A leucine at the end of a short target helix sits where the parts of this binder converge, with side chains reaching it from both binder strands and from the second helix. It belongs to an rRNA adenine N(6)-methyltransferase from Triticum, and the sequence used here may be a single domain of that protein. The binder is an 89-residue minibinder. All the structures and binding effects described here are computed predictions, and none has been measured.

Target sequence: MLNARVNEELVAAAGVEEGDVVLEIGPGTGSLTAALLAAGATIVAVEKDKHMATLVRDRFGSTEQLKVIEEDITKFHVHSHFLPILEEKSHGKKKYAKVVSNLPFNVSTEVVKQILPMGDVFSVMVLMLQDEAALRLANASIQTPEYRPINVFVNFYSGKRVFL

Starting design: MKRAIVAVRIFPLEGDDGDGGSVVVQAYFAEEPSAEEIQRLIDELKKEIAELKEKIEEGDEKNKILEFILELLEILLEVYEKLLKELEQ

Computed backbone of the complex, before any changes:
Amino acid sequence: MLNARVNEELVAAAGVEEGDVVLEIGPGTGSLTAALLAAGATIVAVEKDKHMATLVRDRFGSTEQLKVIEEDITKFHVHSHFLPILEEKSHGKKKYAKVVSNLPFNVSTEVVKQILPMGDVFSVMVLMLQDEAALRLANASIQTPEYRPINVFVNFYSGKRVFL
Amino acid sequence: MKRAIVAVRIFPLEGDDGDGGSVVVQAYFAEEPSAEEIQRLIDELKKEIAELKEKIEEGDEKNKILEFILELLEILLEVYEKLLKELEQ
Repeated sequence: MLNARVNEELVAAAGVEEGDVVLEIGPGTGSLTAALLAAGATIVAVEKDKHMATLVRDRFGSTEQLKVIEEDITKFHVHSHFLPILEEKSHGKKKYAKVVSNLPFNVSTEVVKQILPMGDVFSVMVLMLQDEAALRLANASIQTPEYRPINVFVNFYSGKRVFL
Repeated sequence: MKRAIVAVRIFPLEGDDGDGGSVVVQAYFAEEPSAEEIQRLIDELKKEIAELKEKIEEGDEKNKILEFILELLEILLEVYEKLLKELEQ
């Protein structure tokens, strides 16, 4: 219910459309995975915990829209492993994939470091950082006058413009 | 032509169980700006980093979210500085 609403907001923030290929890091029980599938995406999920990988595979059964790779994201070779899957799963129709993930706070820095330079693979990245301690801290910080969202917006004079 | 992140938004998202919220990082990739535009992004980012460092130093308590945001902005700065050097070759 409430998890479903948050997941739908992440899917919308990433602009996920039918036929998109989405990299999901750490699907856990598959709650966000289900929302991505409902949007018509094909998901490549990278999950290092074999029990969680089995659970996600069992939850969704055998489907062409979900591939679960049991691997540590920090050891996952995006260009050699993911790019061929992107081409295969998009049937050559999508040049770029999207990253949509709900991550533990302690993992998010390494994911960001890895994905930021990969504009040749991804068109958008949406990461939600979810940790009970971090969530309480974020809520307190947001409600103080010292905290504000940080937005870096630029107008691209080459004809491209990005809004958040 | 290479592509780079051209916008980053970091914002709170209301929690699904009423306990608080999450922090969302949303980034977009587009064709590389000119070297002049990359320099403007670098300048703007340095300004944001400096302001954030002041806020963190003024606080008596460690703030995981602000320190994460600072680290994210510093990583982005490194990416932009490398890109600028490549364009100037």

That leucine is target L116, contacted by binder I5, F29 and I75. Around it, the binder's strands pair with the target through backbone hydrogen bonds: strand 1 with target I150 and V152, and strand 2 with target S123, M125, L127 and L129. Binder helix 2 lies across the target helix that carries F105, T109 and V112. Each mutant is made from the working design, meaning the best one so far, and compared with it.

## Mutant 1: P33Y

P33Y scores below the starting design and is dropped. The position lies in the binder loop after strand 2, where neither proline nor tyrosine keeps a lasting contact with the target. The contacts do not explain the loss, though proline's restricted backbone may help shape the loop.

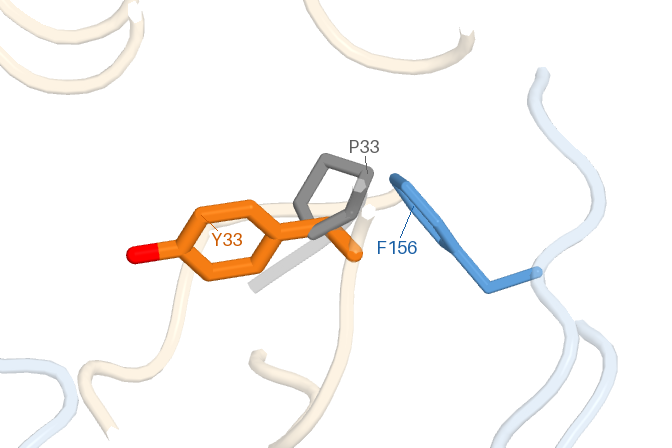
P33Y is shown with target F156, with the old side chain in gray, the new one in orange and the target in blue. These views use one predicted model apiece and draw its polar contacts as dashes; the text goes by what most predictions agree on, which may be fewer bonds.

## Mutant 2: F29N

F29N is predicted to bind far worse, so the starting design stays. On binder strand 2, F29 nestles among target L116, M118, G119, F122, S123 and V124, and its backbone pairs with S123. The mutant cannot be placed reliably on the target, so its contacts are unknown. A small polar amide is probably a poor substitute for an aromatic ring in this largely nonpolar pocket.

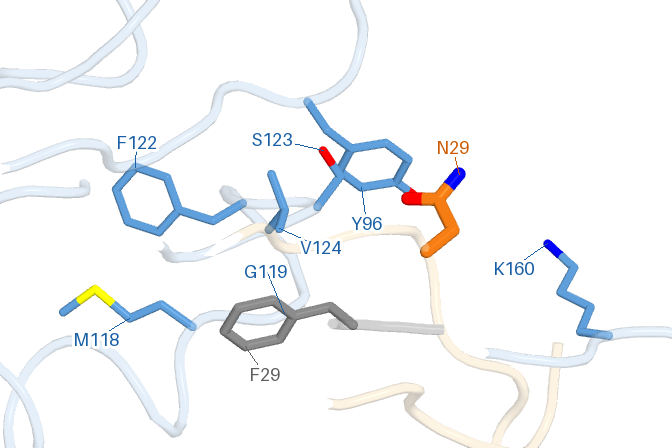
F29N, laid onto the earlier design's pose, is shown with target residues including M118, G119, F122, S123 and V124.

## Mutant 3: V8F

V8F scores about level with the working design and is not kept. On binder strand 1, the valine pairs its backbone with target V152, whereas the phenylalanine rests against target L116. The larger side chain may simply trade one interaction for another of similar value.

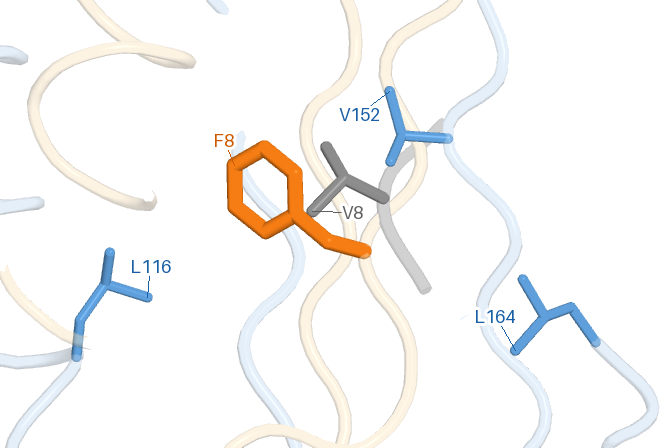
V8F is shown with target L116, V152 and L164.

## Mutant 4: L41V

L41V is predicted to destabilize the complex, and the leucine stays. From binder helix 1, L41 touches target V154. Valine meets target F156 instead, the binder shifts, and binder F68 picks up target T109. Valine is shorter and less suited to a helix, and either property could contribute to the loss.

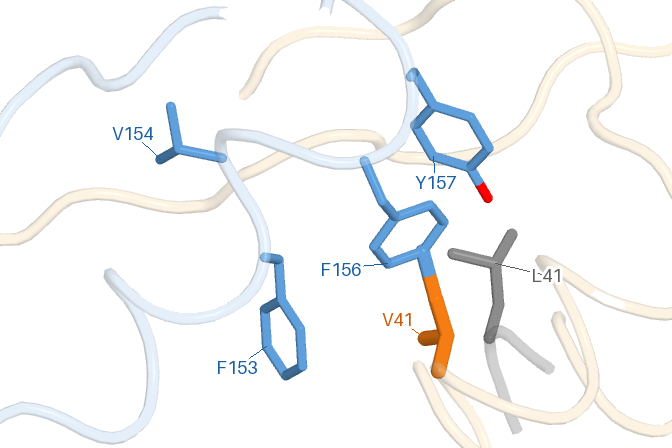
L41V is shown with target F153, V154, F156 and Y157.

## Mutant 5: V6I/E31D/E51L

Together, V6I/E31D/E51L score below the working design and are discarded. Binder V6, on strand 1, only grazes target V154 and F156, while isoleucine settles against target Y157. On strand 2, D31 forms a hydrogen bond to target Y96 that the glutamate lacked. Position 51, in helix 1, has no stable target contact as either residue. The added contacts do not account for the decline, and no single edit can be blamed.

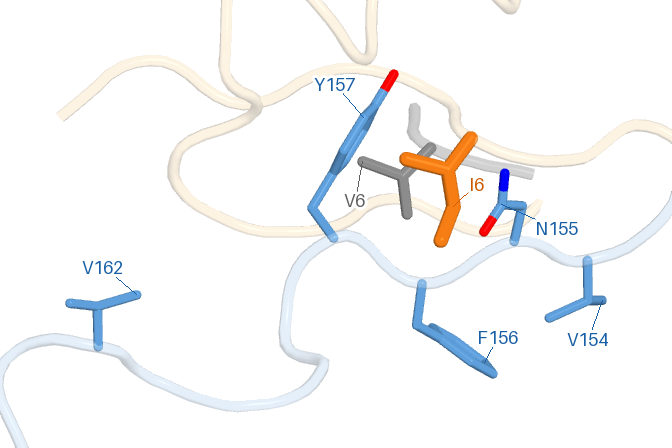
V6I is shown with target V154, N155, F156, Y157 and V162.

## Mutant 6: P12A/L13Y/F29W

P12A/L13Y/F29W is predicted to bind better and becomes the working design. On binder strand 1, P12 touches target I142, whereas A12 lies against target I150 and forms a backbone hydrogen bond with it. Unlike proline, alanine has a backbone NH, which generally suits strand pairing. Next door, the marginal contacts of L13 give way to a tyrosine resting on target Y147 and P149.

On strand 2, W29 occupies the same pocket as the phenylalanine. It loses target M118 but reaches I115 and M125, and hydrogen-bonds to the backbone of target L116. Tryptophan offers both a broader ring and an NH donor, a plausible match for a nonpolar pocket with an available carbonyl.

The binder also shifts. Its V8 meets target F156, its V23 meets target F105, and its D16 forms a salt bridge with target R148. Meanwhile binder S22 leaves target M128, and binder Q26 loses its hydrogen bond to target A13. The credit belongs to the edits as a group, since none is tested alone.

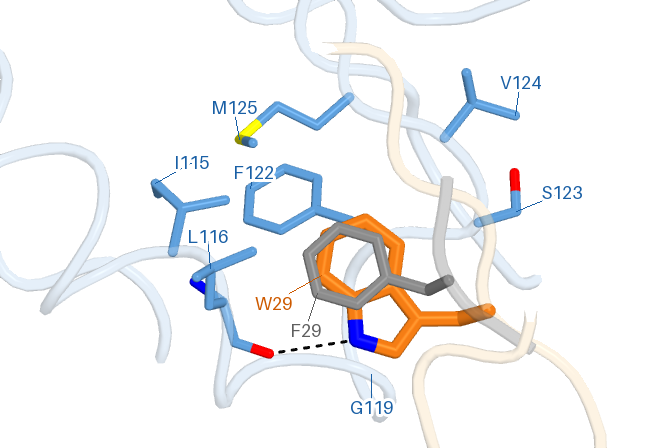
F29W is shown with target I115, L116, G119, F122, S123, V124 and M125.

## Mutant 7: R3P

With R3P, the design is predicted to bind worse, so arginine is retained. Near the start of binder strand 1, R3 lies against target Y96 and G119 and hydrogen-bonds to the G119 backbone. Proline touches target G119 and D120 but gives up Y96 and the hydrogen bond. The binder moves, and its losses include the salt bridge from D16 to target R148. Proline cannot donate a hydrogen bond and fits strands poorly, which may loosen this end of the interface.

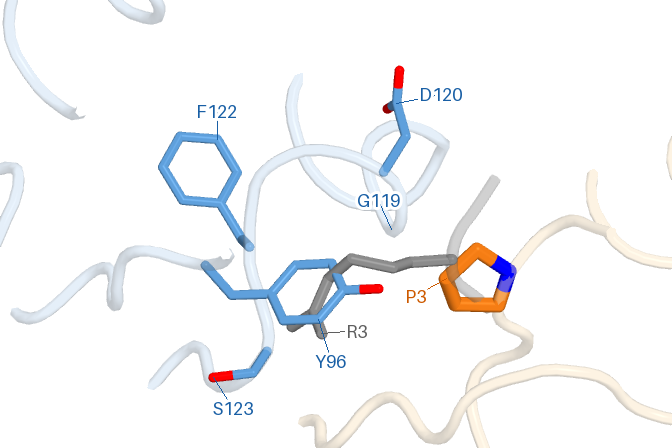
R3P is shown with target Y96, G119, D120, F122 and S123.

## Mutant 8: F68L

F68L is predicted to stabilize the complex and is carried forward. In binder helix 2, the phenylalanine contacts target F105, S108 and L129. Leucine keeps F105 and L129, while binder I75, farther along the helix, gains target T109 and V112. A somewhat smaller hydrophobic side chain may let the helices settle together more comfortably.

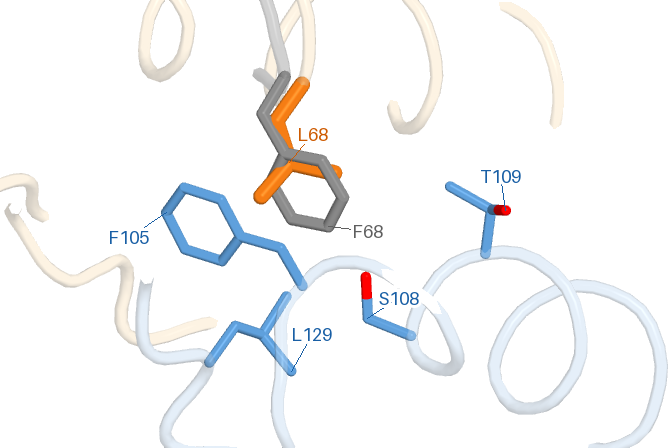
F68L is shown with target F105, S108, T109 and L129.

## Mutant 9: R9L/S22E/L45K

The R9L/S22E/L45K mutant scores below the working design and is set aside. Binder position 9, on strand 1, only brushes the target before and after. On strand 2, S22E exchanges target Q130 for M128 and Y147, and in helix 1, K45 adds a hydrogen bond to target N155. Elsewhere, binder V6 loses its backbone pairing with target Y157, and binder L76 leaves target L116. These losses may outweigh the gains, but the edits' effects cannot be separated.

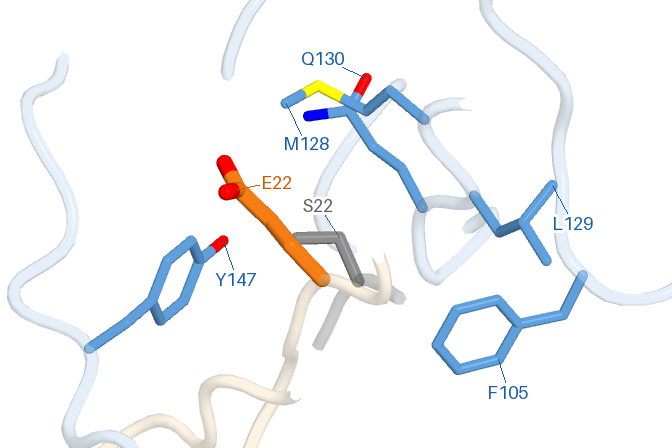
S22E is shown with target F105, M128, L129, Q130 and Y147.

## Mutant 10: G21E

G21E leaves predicted binding essentially unchanged and is not adopted. On binder strand 2, glycine pairs its backbone with target D131, while glutamate only skims that residue and its surroundings. On strand 1, binder V6 switches its pairing from target Y157 to S158, and binder V8 gains target V154. Adjustments along one strand may offset the bond lost on the other.

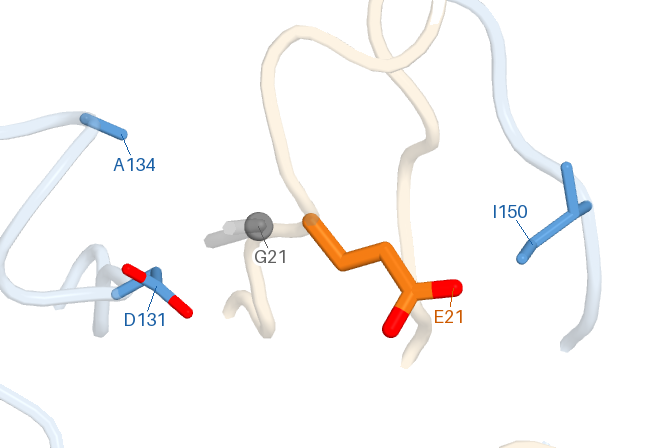
G21E is shown with target D131, A134 and I150.

## Mutant 11: I75K

I75K scores about the same as the working design, which keeps its isoleucine. From binder helix 2, I75 contacts target T109, V112 and K113, while lysine lies against target K113 and L116. Binder V6 again moves to target S158, and binder V8 pairs with target F156. Lysine's long hydrocarbon stem may supply enough nonpolar surface to stand in here.

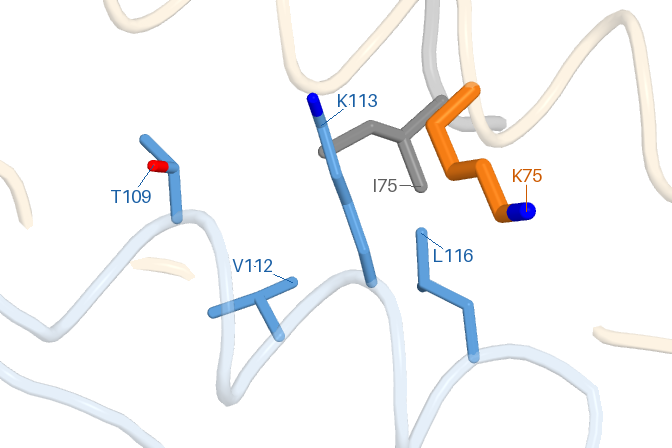
I75K is shown with target T109, V112, K113 and L116.

## Mutant 12: L68A

L68A is predicted to destabilize the complex and is rejected. Alanine still touches target F105 but no longer reaches target L129, and binder E71, a turn along helix 2, loses target T109. Taken with F68L, this suggests a preferred size: leucine spans a gap that alanine cannot, without the bulk of phenylalanine.

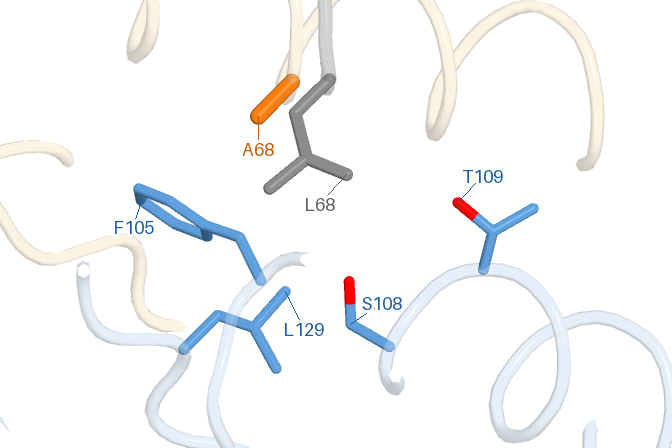
L68A is shown with target F105, S108, T109 and L129.

## Mutant 13: A12I/G20W/L41F

A12I/G20W/L41F scores far below the working design and goes no further. On binder strand 1, I12 loses alanine's backbone bond to target I150 and makes only glancing contact. In the binder loop, W20 spreads over target A133, A134, L137 and Y147, where glycine hardly touched the target. In helix 1, F41 loses the leucine's contact with target F156. Binder V6 also loses its pairing with target Y157. The new tryptophan surface apparently cannot make up for disrupted pairing and packing, though which edit does the damage is unresolved.

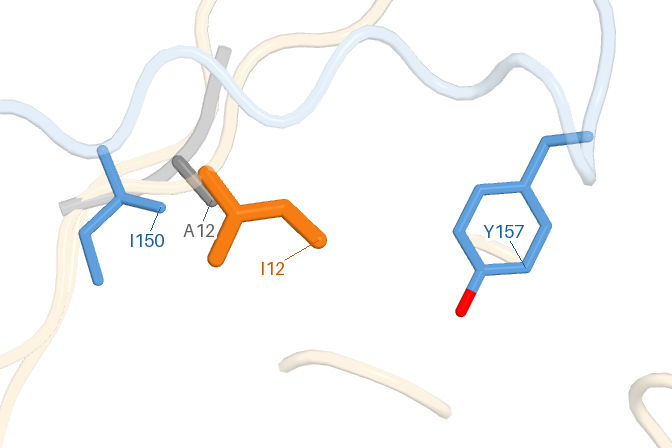
A12I is shown with target I150 and Y157.

## Mutant 14: E14A

E14A is predicted to bind better and joins the working design. On binder strand 1, both residues rest against target I150, but alanine lacks the glutamate's backbone bond to target R148. Binder V6 moves from target Y157 to S158, and binder V8 gains target V154. The same rearrangement accompanies G21E without benefit, so the contacts do not fully explain the gain. One possibility is that a small, uncharged side chain is easier to accommodate beside the nonpolar I150.

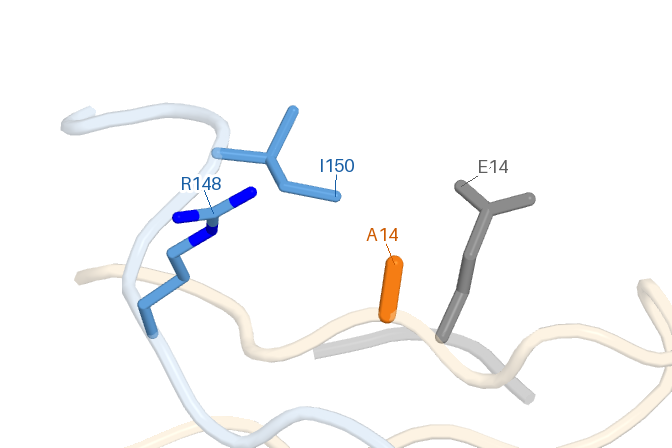
E14A is shown with target R148 and I150.

## Mutant 15: V6E/V8A/I69V

V6E/V8A/I69V is predicted to bind worse and is not carried forward. On binder strand 1, E6 and A8 keep their backbone bonds to target S158 and F156, but the valines' packing against target S158, V154 and F156 disappears. In helix 2, I69 contacts target F153, whereas the shorter valine merely grazes target V152. Binder I10 and F11 also lose contacts, although others form nearby. The combined result suggests that backbone pairing needs nonpolar packing around it, without singling out any one edit.

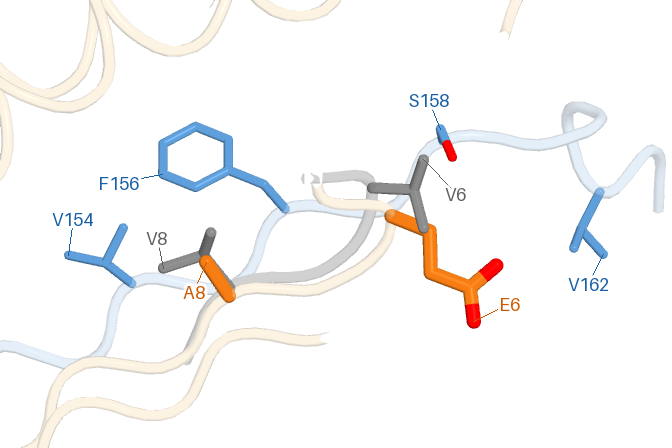
V6E/V8A is shown with target V154, F156, S158 and V162.

## What the target wants

The best design overall is mutant 14, which carries P12A/L13Y/E14A/F29W/F68L. It scores far above the start, and its interface is predicted with confidence.

Final design: MKRAIVAVRIFAYAGDDGDGGSVVVQAYWAEEPSAEEIQRLIDELKKEIAELKEKIEEGDEKNKILELILELLEILLEVYEKLLKELEQ

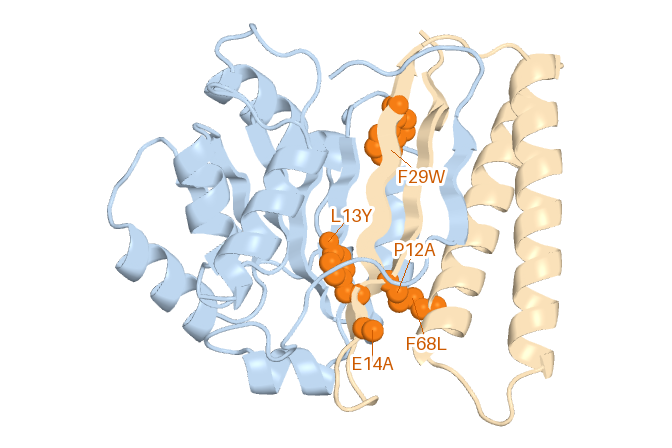
The final complex is shown with the target in pale blue, the binder in pale orange and the side chains that differ from the start as orange spheres.

The predictions favor a binder that pairs with the target's backbone along both strands: strand 1 with the stretch from target I150 to S158, and strand 2 from target S123 to D131. They favor a large aromatic residue at binder position 29, in the pocket by target L116 and F122. In the best design this is tryptophan, introduced together with alanine at 12 and a tyrosine at 13 that rests on target Y147 and P149.

Elsewhere on the binder, the preferred residues are arginine at 3 by target Y96 and G119, alanine at 14 beside target I150, leucine at 41 against target F156, and leucine at 68 between target F105 and L129. Nonpolar side chains at 6, 8 and 69 appear useful as a group, while 21 and 75 tolerate the charged replacements tried.

The predictions argue against a small polar residue at binder position 29, proline at 3, tyrosine in place of the loop proline at 33, and shortening the leucines at 41 or 68. They also caution against adding new contacts at the expense of existing strand pairing and the nonpolar packing around it.